# Substitutions in a minibinder against a Lar family protein

The target was a bacterial restriction alleviation protein of the Lar family.

Target sequence: MLNKSSSFMCPVCGYPDLNEAPYDSFGCATYSICPCCGTEFGYDDSEVSHSVLREKWVNGGMKWWSEYLPSSTNWNPVRQLEEAGLASGK

Starting minibinder: QLPFASVEDLFEFIRGFNRKYPVHISSFRLARVIRREARSAREALELLLEAAREKGVRHVDPEALRRIIEASPNPRFAREMLAALERIARQ

Every structure and every effect on binding described here came from computational prediction, not from laboratory measurement.

## Trial 1: R15Q

We begin in the binder's first helix, where glutamine replaced R15. The arginine had formed a salt bridge with target D44, hydrogen-bonded to the backbone of G38 and rested against W65. Predicted binding after R15Q was reduced. The variant could not be placed reliably, perhaps because D44 had lost its polar partner. The starting design remained the parent sequence, the best so far and the basis for the next trial.

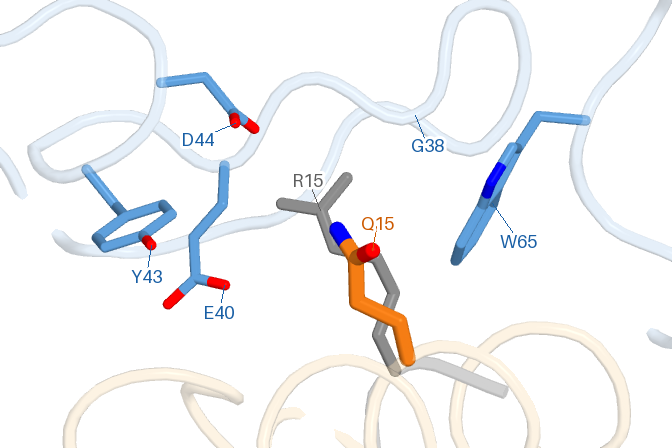
R15Q near target G38, D44 and W65, with the old side chain gray, the new one orange and target residues blue. These views use one predicted model apiece and draw its polar contacts as dashes; only those that persist from model to model count as bonds in the text.

## Trial 2: N18D

A turn along that helix, aspartate replaced N18, which had only grazed target I33, W65 and Y68. With N18D in place, modelled binding was weaker than for the parent sequence. No dependable arrangement emerged. A negative charge may be unwelcome at a site already carrying E40, D44 and E67.

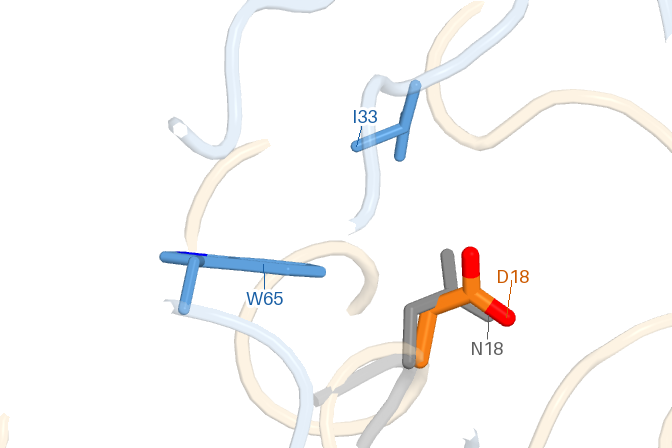
N18D beside target I33 and W65.

## Trial 3: Y21K

In the following loop, lysine replaced Y21, which had just brushed target Y68. Against the parent sequence, Y21K was predicted to leave a poorer binder. Its placement was uncertain, and so faint an original contact does not explain the loss.

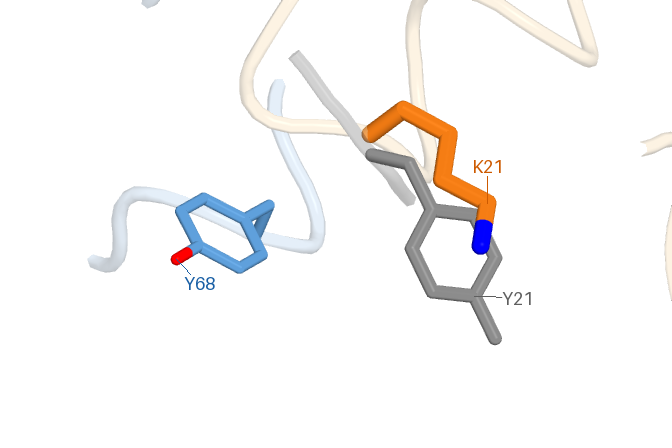
Y21K beside target Y68.

## Trial 4: S6E

Glutamate replaced S6, a binder loop residue with no lasting target contact. S6E made for an essentially unchanged binder in the prediction and was not kept. The glutamate also stayed clear of the target, which probably explains the indifference.

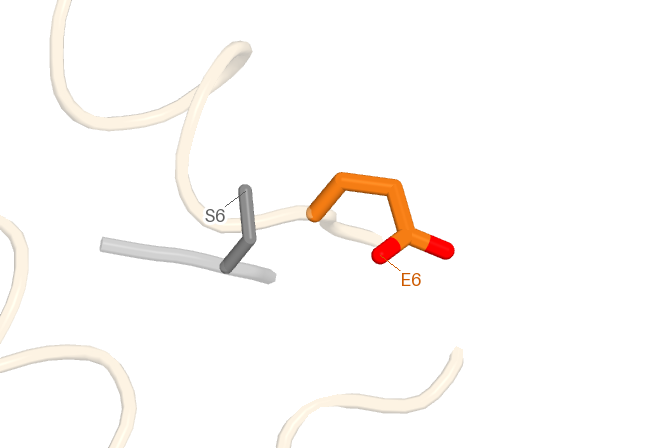
S6E, with no target residue near enough to be drawn.

## Trial 5: F11Y

Back in the first helix, tyrosine replaced F11, whose ring had lain against target Y43. Computed binding after F11Y improved, and this became the parent sequence. The ring still met Y43, and the residue now hydrogen-bonded to target D44. That added bond probably explains the gain, although contacts also shifted at binder R15 and R19.

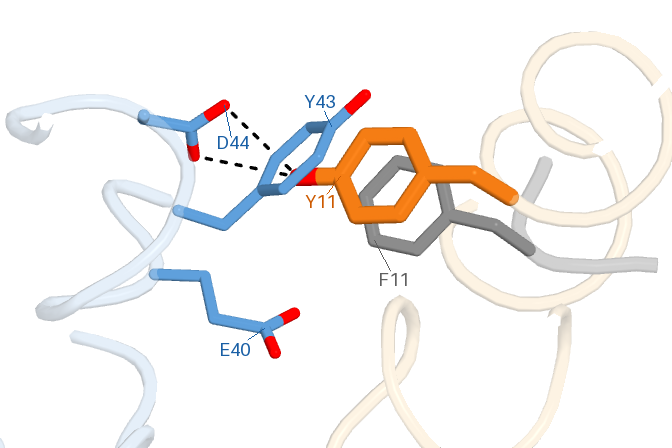
F11Y with target E40, Y43 and D44.

## Trial 6: R15Q

With Y11 present, glutamine again replaced R15, which had been touching target G38 and W65 and pairing with D44. With R15Q in place, predicted binding was stronger than for the parent sequence, and the substitution was kept.

Q15 preserved the G38 backbone hydrogen bond and the W65 contact. Binder Y11 settled against D44, while binder S27 lost its bond to target E40. Notice that one substitution gave opposite results in two backgrounds. Plausibly, once tyrosine attended to D44, the salt bridge became dispensable.

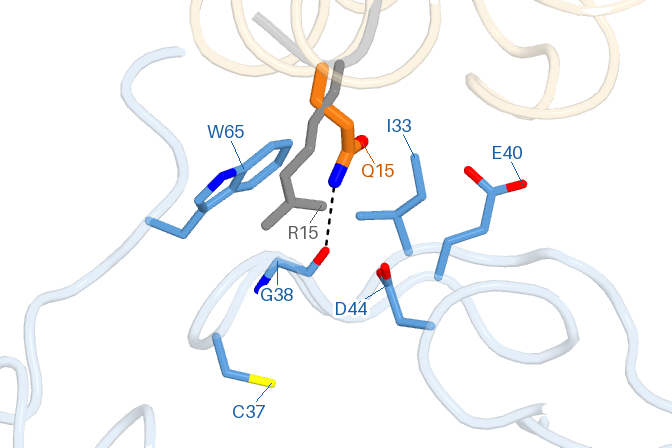
R15Q with target I33, G38, D44 and W65.

## Trial 7: F28K

In the second helix, lysine replaced F28, which had leaned on target Y31 and Y43 while its backbone bonded to E40. F28K was predicted to leave a far poorer binder. No trustworthy complex emerged, suggesting that a flexible, charged chain could not stand in for a ring against two tyrosines.

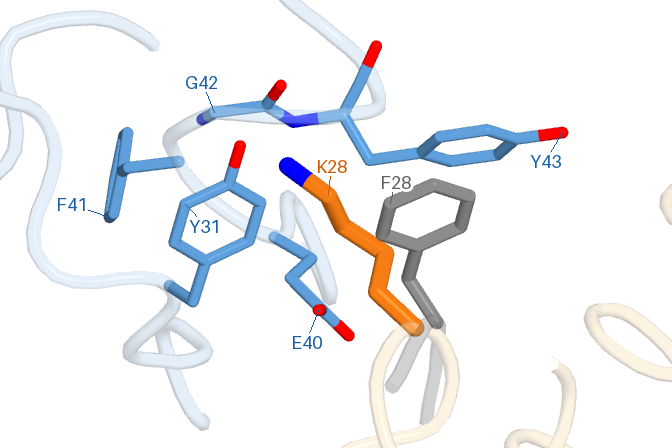
F28K laid onto the parent's pose, with target Y31, E40 and Y43.

## Trial 8: S26P

Just before that helix, proline replaced S26, which had touched target Y31 and hydrogen-bonded to E40. S26P made for a much worse binder in the model, with no settled position on the target. Proline cannot donate a hydrogen bond and restricts the backbone, and either property could have mattered.

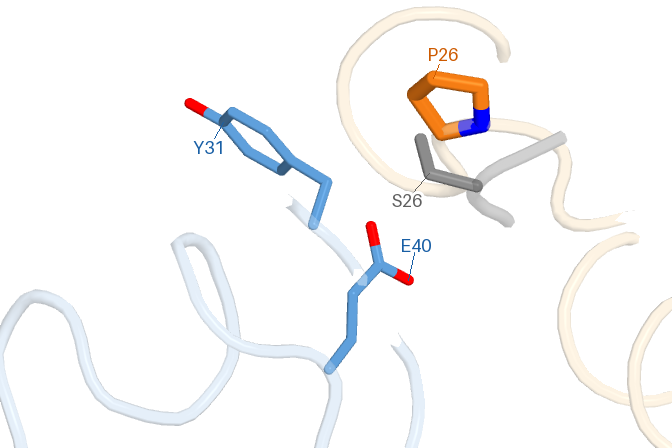
S26P with target Y31 and E40.

## Trial 9: Y11K

Lysine replaced Y11 in the first helix, where the tyrosine had contacted target E40, Y43 and D44 and hydrogen-bonded to the last. Predicted binding after Y11K was sharply reduced.

K11 still reached Y43 and even formed a salt bridge with D44, but binder Q15 abandoned target G38 and W65 for E40. Apparently a partner for D44 was not enough, and the ring mattered too.

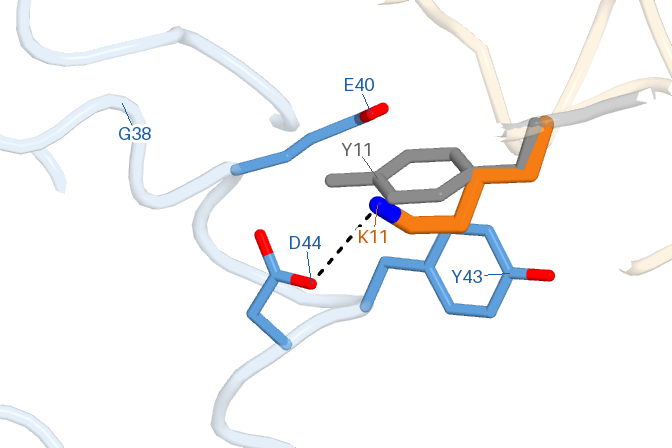
Y11K with target G38, E40, Y43 and D44.

## Trial 10: R19Y

Tyrosine replaced R19, late in the first helix. The arginine had lain against target W65, bonded to its backbone and formed a salt bridge with E67, alongside backbone-to-backbone bonds with E67 and Y68. With R19Y in place, computed binding was far weaker than for the parent sequence. The pose was unreliable. A bulky, neutral ring probably suited this target loop less than a flexible, positive chain.

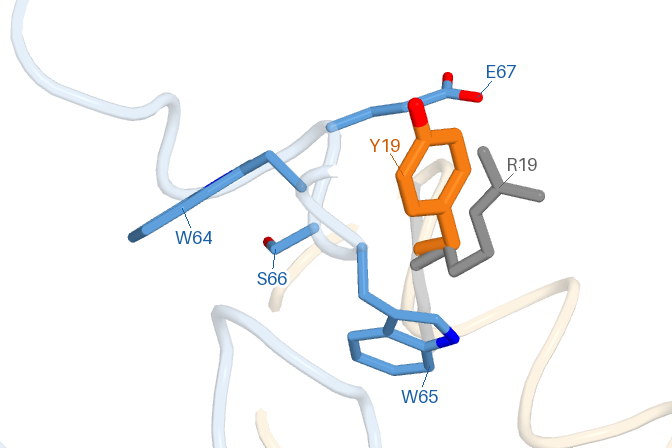
R19Y laid onto the parent's pose, with target W65, S66 and E67.

## Trial 11: S27W

Tryptophan replaced S27 in the second helix, whose backbone had hydrogen-bonded to target E40. S27W was predicted to leave a much poorer binder. The variant found no convincing placement, possibly because the large ring kept this stretch of backbone from approaching E40.

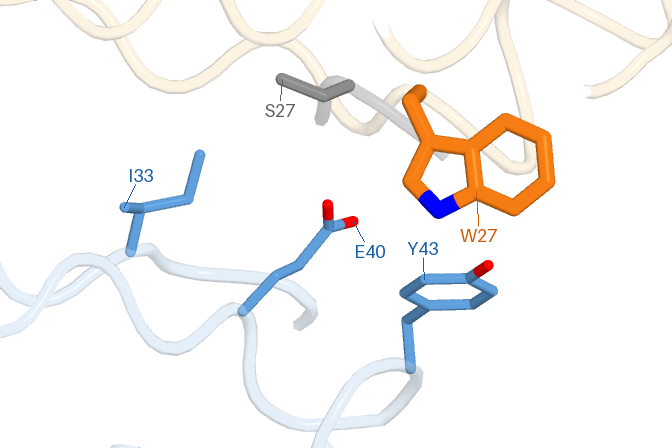
S27W with target I33, E40 and Y43.

## Trial 12: Q15H and R29L

Here two substitutions came together. Histidine replaced Q15, which had engaged target G38 and W65, and leucine replaced second-helix R29, which had rested on target Y31. The pair made for a better predicted binder and was carried forward.

H15 kept both contacts and added target I33, L29 stayed on Y31, and binder S27 regained its bond to E40. This trial alone could not apportion the credit.

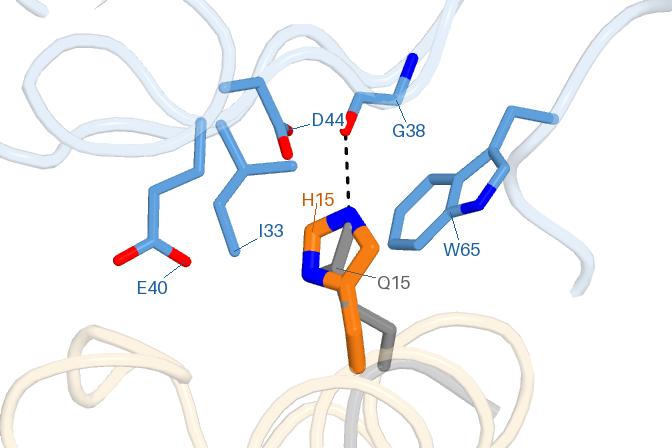
Q15H with target I33, G38 and W65.

## Trial 13: H15Q

With L29 retained, glutamine replaced H15, which had contacted target I33, G38 and W65. Modelled binding after H15Q fell steeply. Glutamine held G38 and W65 but missed I33, and the bond from binder S27 to E40 disappeared. This isolated the value of histidine, whose ring probably fitted against I33 and W65 while still supplying a hydrogen bond.

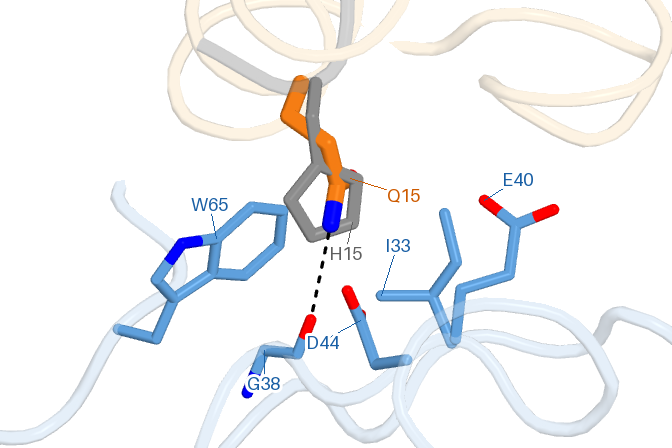
H15Q with target I33, G38 and W65.

## Trial 14: R19K

Lysine replaced binder R19, which had been touching and bonding to target W65 and E67. With R19K in place, expected binding was about the same as for the parent sequence, so arginine stayed.

Lysine touched both residues and kept the backbone bond to E67, but lost the salt bridge and the hydrogen bond to W65. A long, positive chain seemed to matter more than those particular bonds.

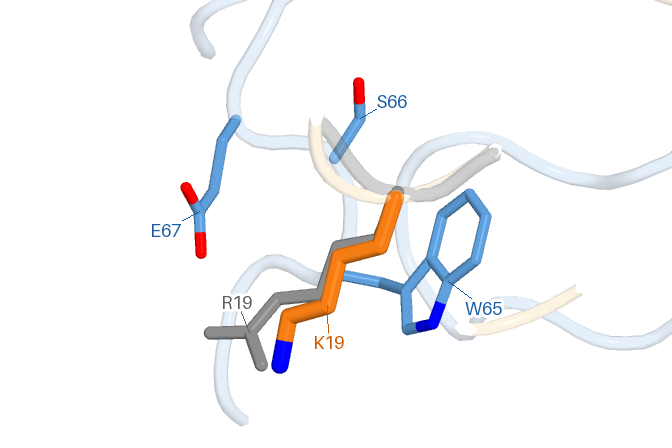
R19K with target W65, S66 and E67.

## Trial 15: L29R

In the second helix, arginine replaced L29, which had sat against target Y31. L29R was predicted to leave a better binder, and this became the parent sequence.

R29 also lay on Y31. Binder N18 gained a hydrogen bond to target Y68, while binder S27 lost its bond to E40. Arginine may suit an aromatic ring on an acidic surface better than leucine does. The gain in trial 12 therefore appeared to belong to histidine.

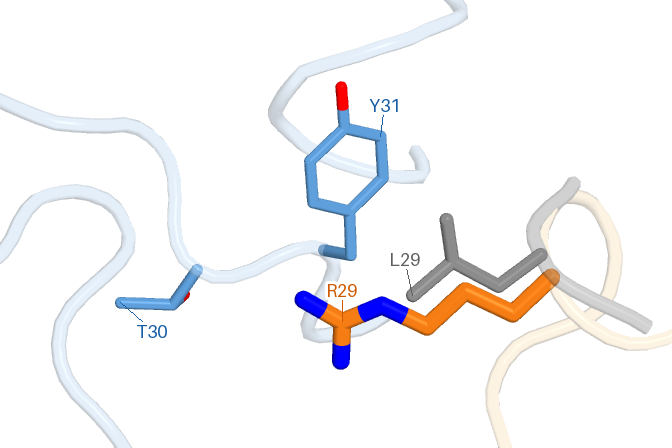
L29R with target T30 and Y31.

## Trial 16: R29W

Tryptophan then replaced R29, the arginine lying on target Y31. R29W made for a far worse binder in the prediction. W29 held no steady target contact, and although some contacts appeared elsewhere, binder Y11 lost its packing against E40 and D44, and H15 lost I33. The bulky ring may have shifted how the binder sat.

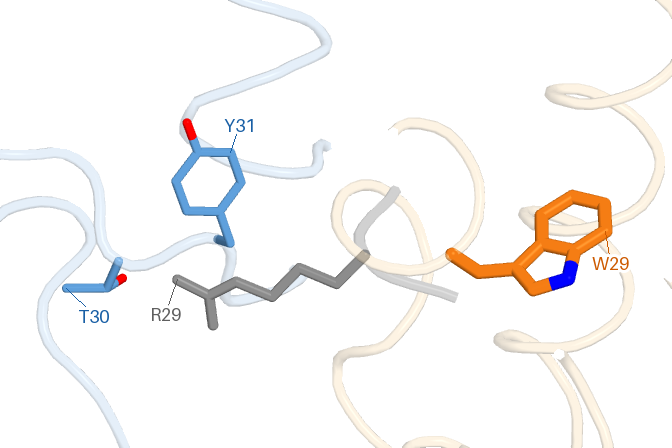
R29W with target T30 and Y31.

## Trial 17: R19K and S26D

Lysine replaced first-helix R19, which had engaged target W65 and E67, and aspartate replaced loop residue S26, which had touched target Y31 and bonded to E40. Predicted binding after the pair was greatly reduced, and no reliable pose emerged. Since R19K had been tolerated earlier, suspicion fell on repulsion between D26 and target E40, though S26D was never tried alone.

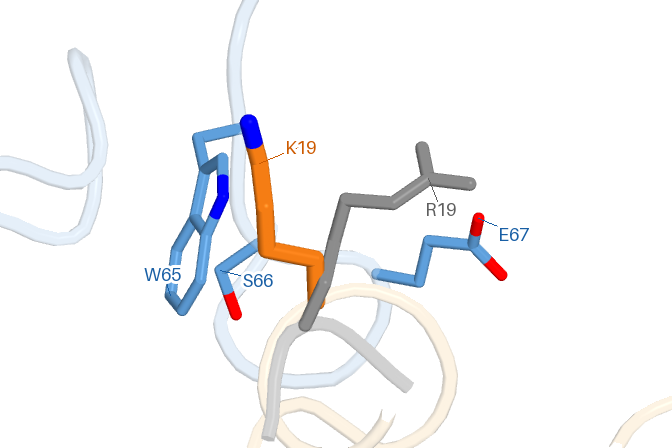
R19K laid onto the parent's pose, with target W65, S66 and E67.

## The best design: F11Y and R15H

The best design came from trial 15: QLPFASVEDLYEFIHGFNRKYPVHISSFRLARVIRREARSAREALELLLEAAREKGVRHVDPEALRRIIEASPNPRFAREMLAALERIARQ

It differed from the start only by F11Y and R15H. It was predicted to bind far better, and its interface was modelled with confidence.

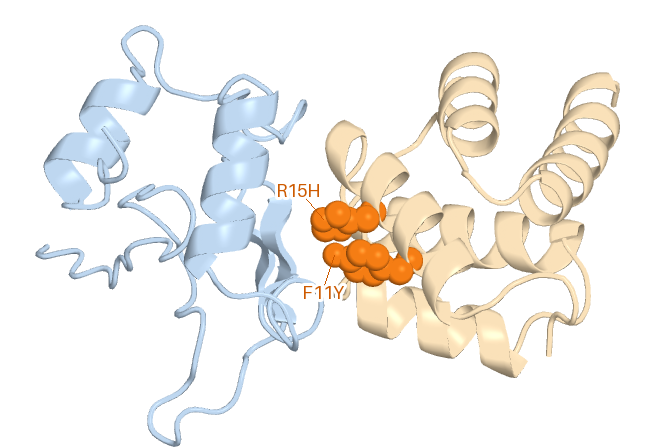
The final complex, with the target pale blue, the binder pale orange and side chains that differ from the start as orange spheres.

## What this target wants

Along the binder's first helix, the predictions favored tyrosine at 11, offering a ring to target Y43 and a hydroxyl to D44, and histidine at 15, touching target I33 and W65 while bonding to the G38 backbone. Position 19 suited a long, positive side chain beside target W65 and E67. Binder K20 and P22 met target E67 and Y68, but were never varied.

Around the second helix, the predictions favored serines at 26 and 27 near target E40, phenylalanine at 28 against Y31 and Y43, and arginine at 29 on Y31.

They disfavored lysine in place of the rings at 11, 21 and 28, bulky aromatics at 19, 27 and 29, proline at 26, and aspartate at 18 and probably at 26. And as glutamine at 15 showed, a side chain's predicted worth could depend on its neighbors.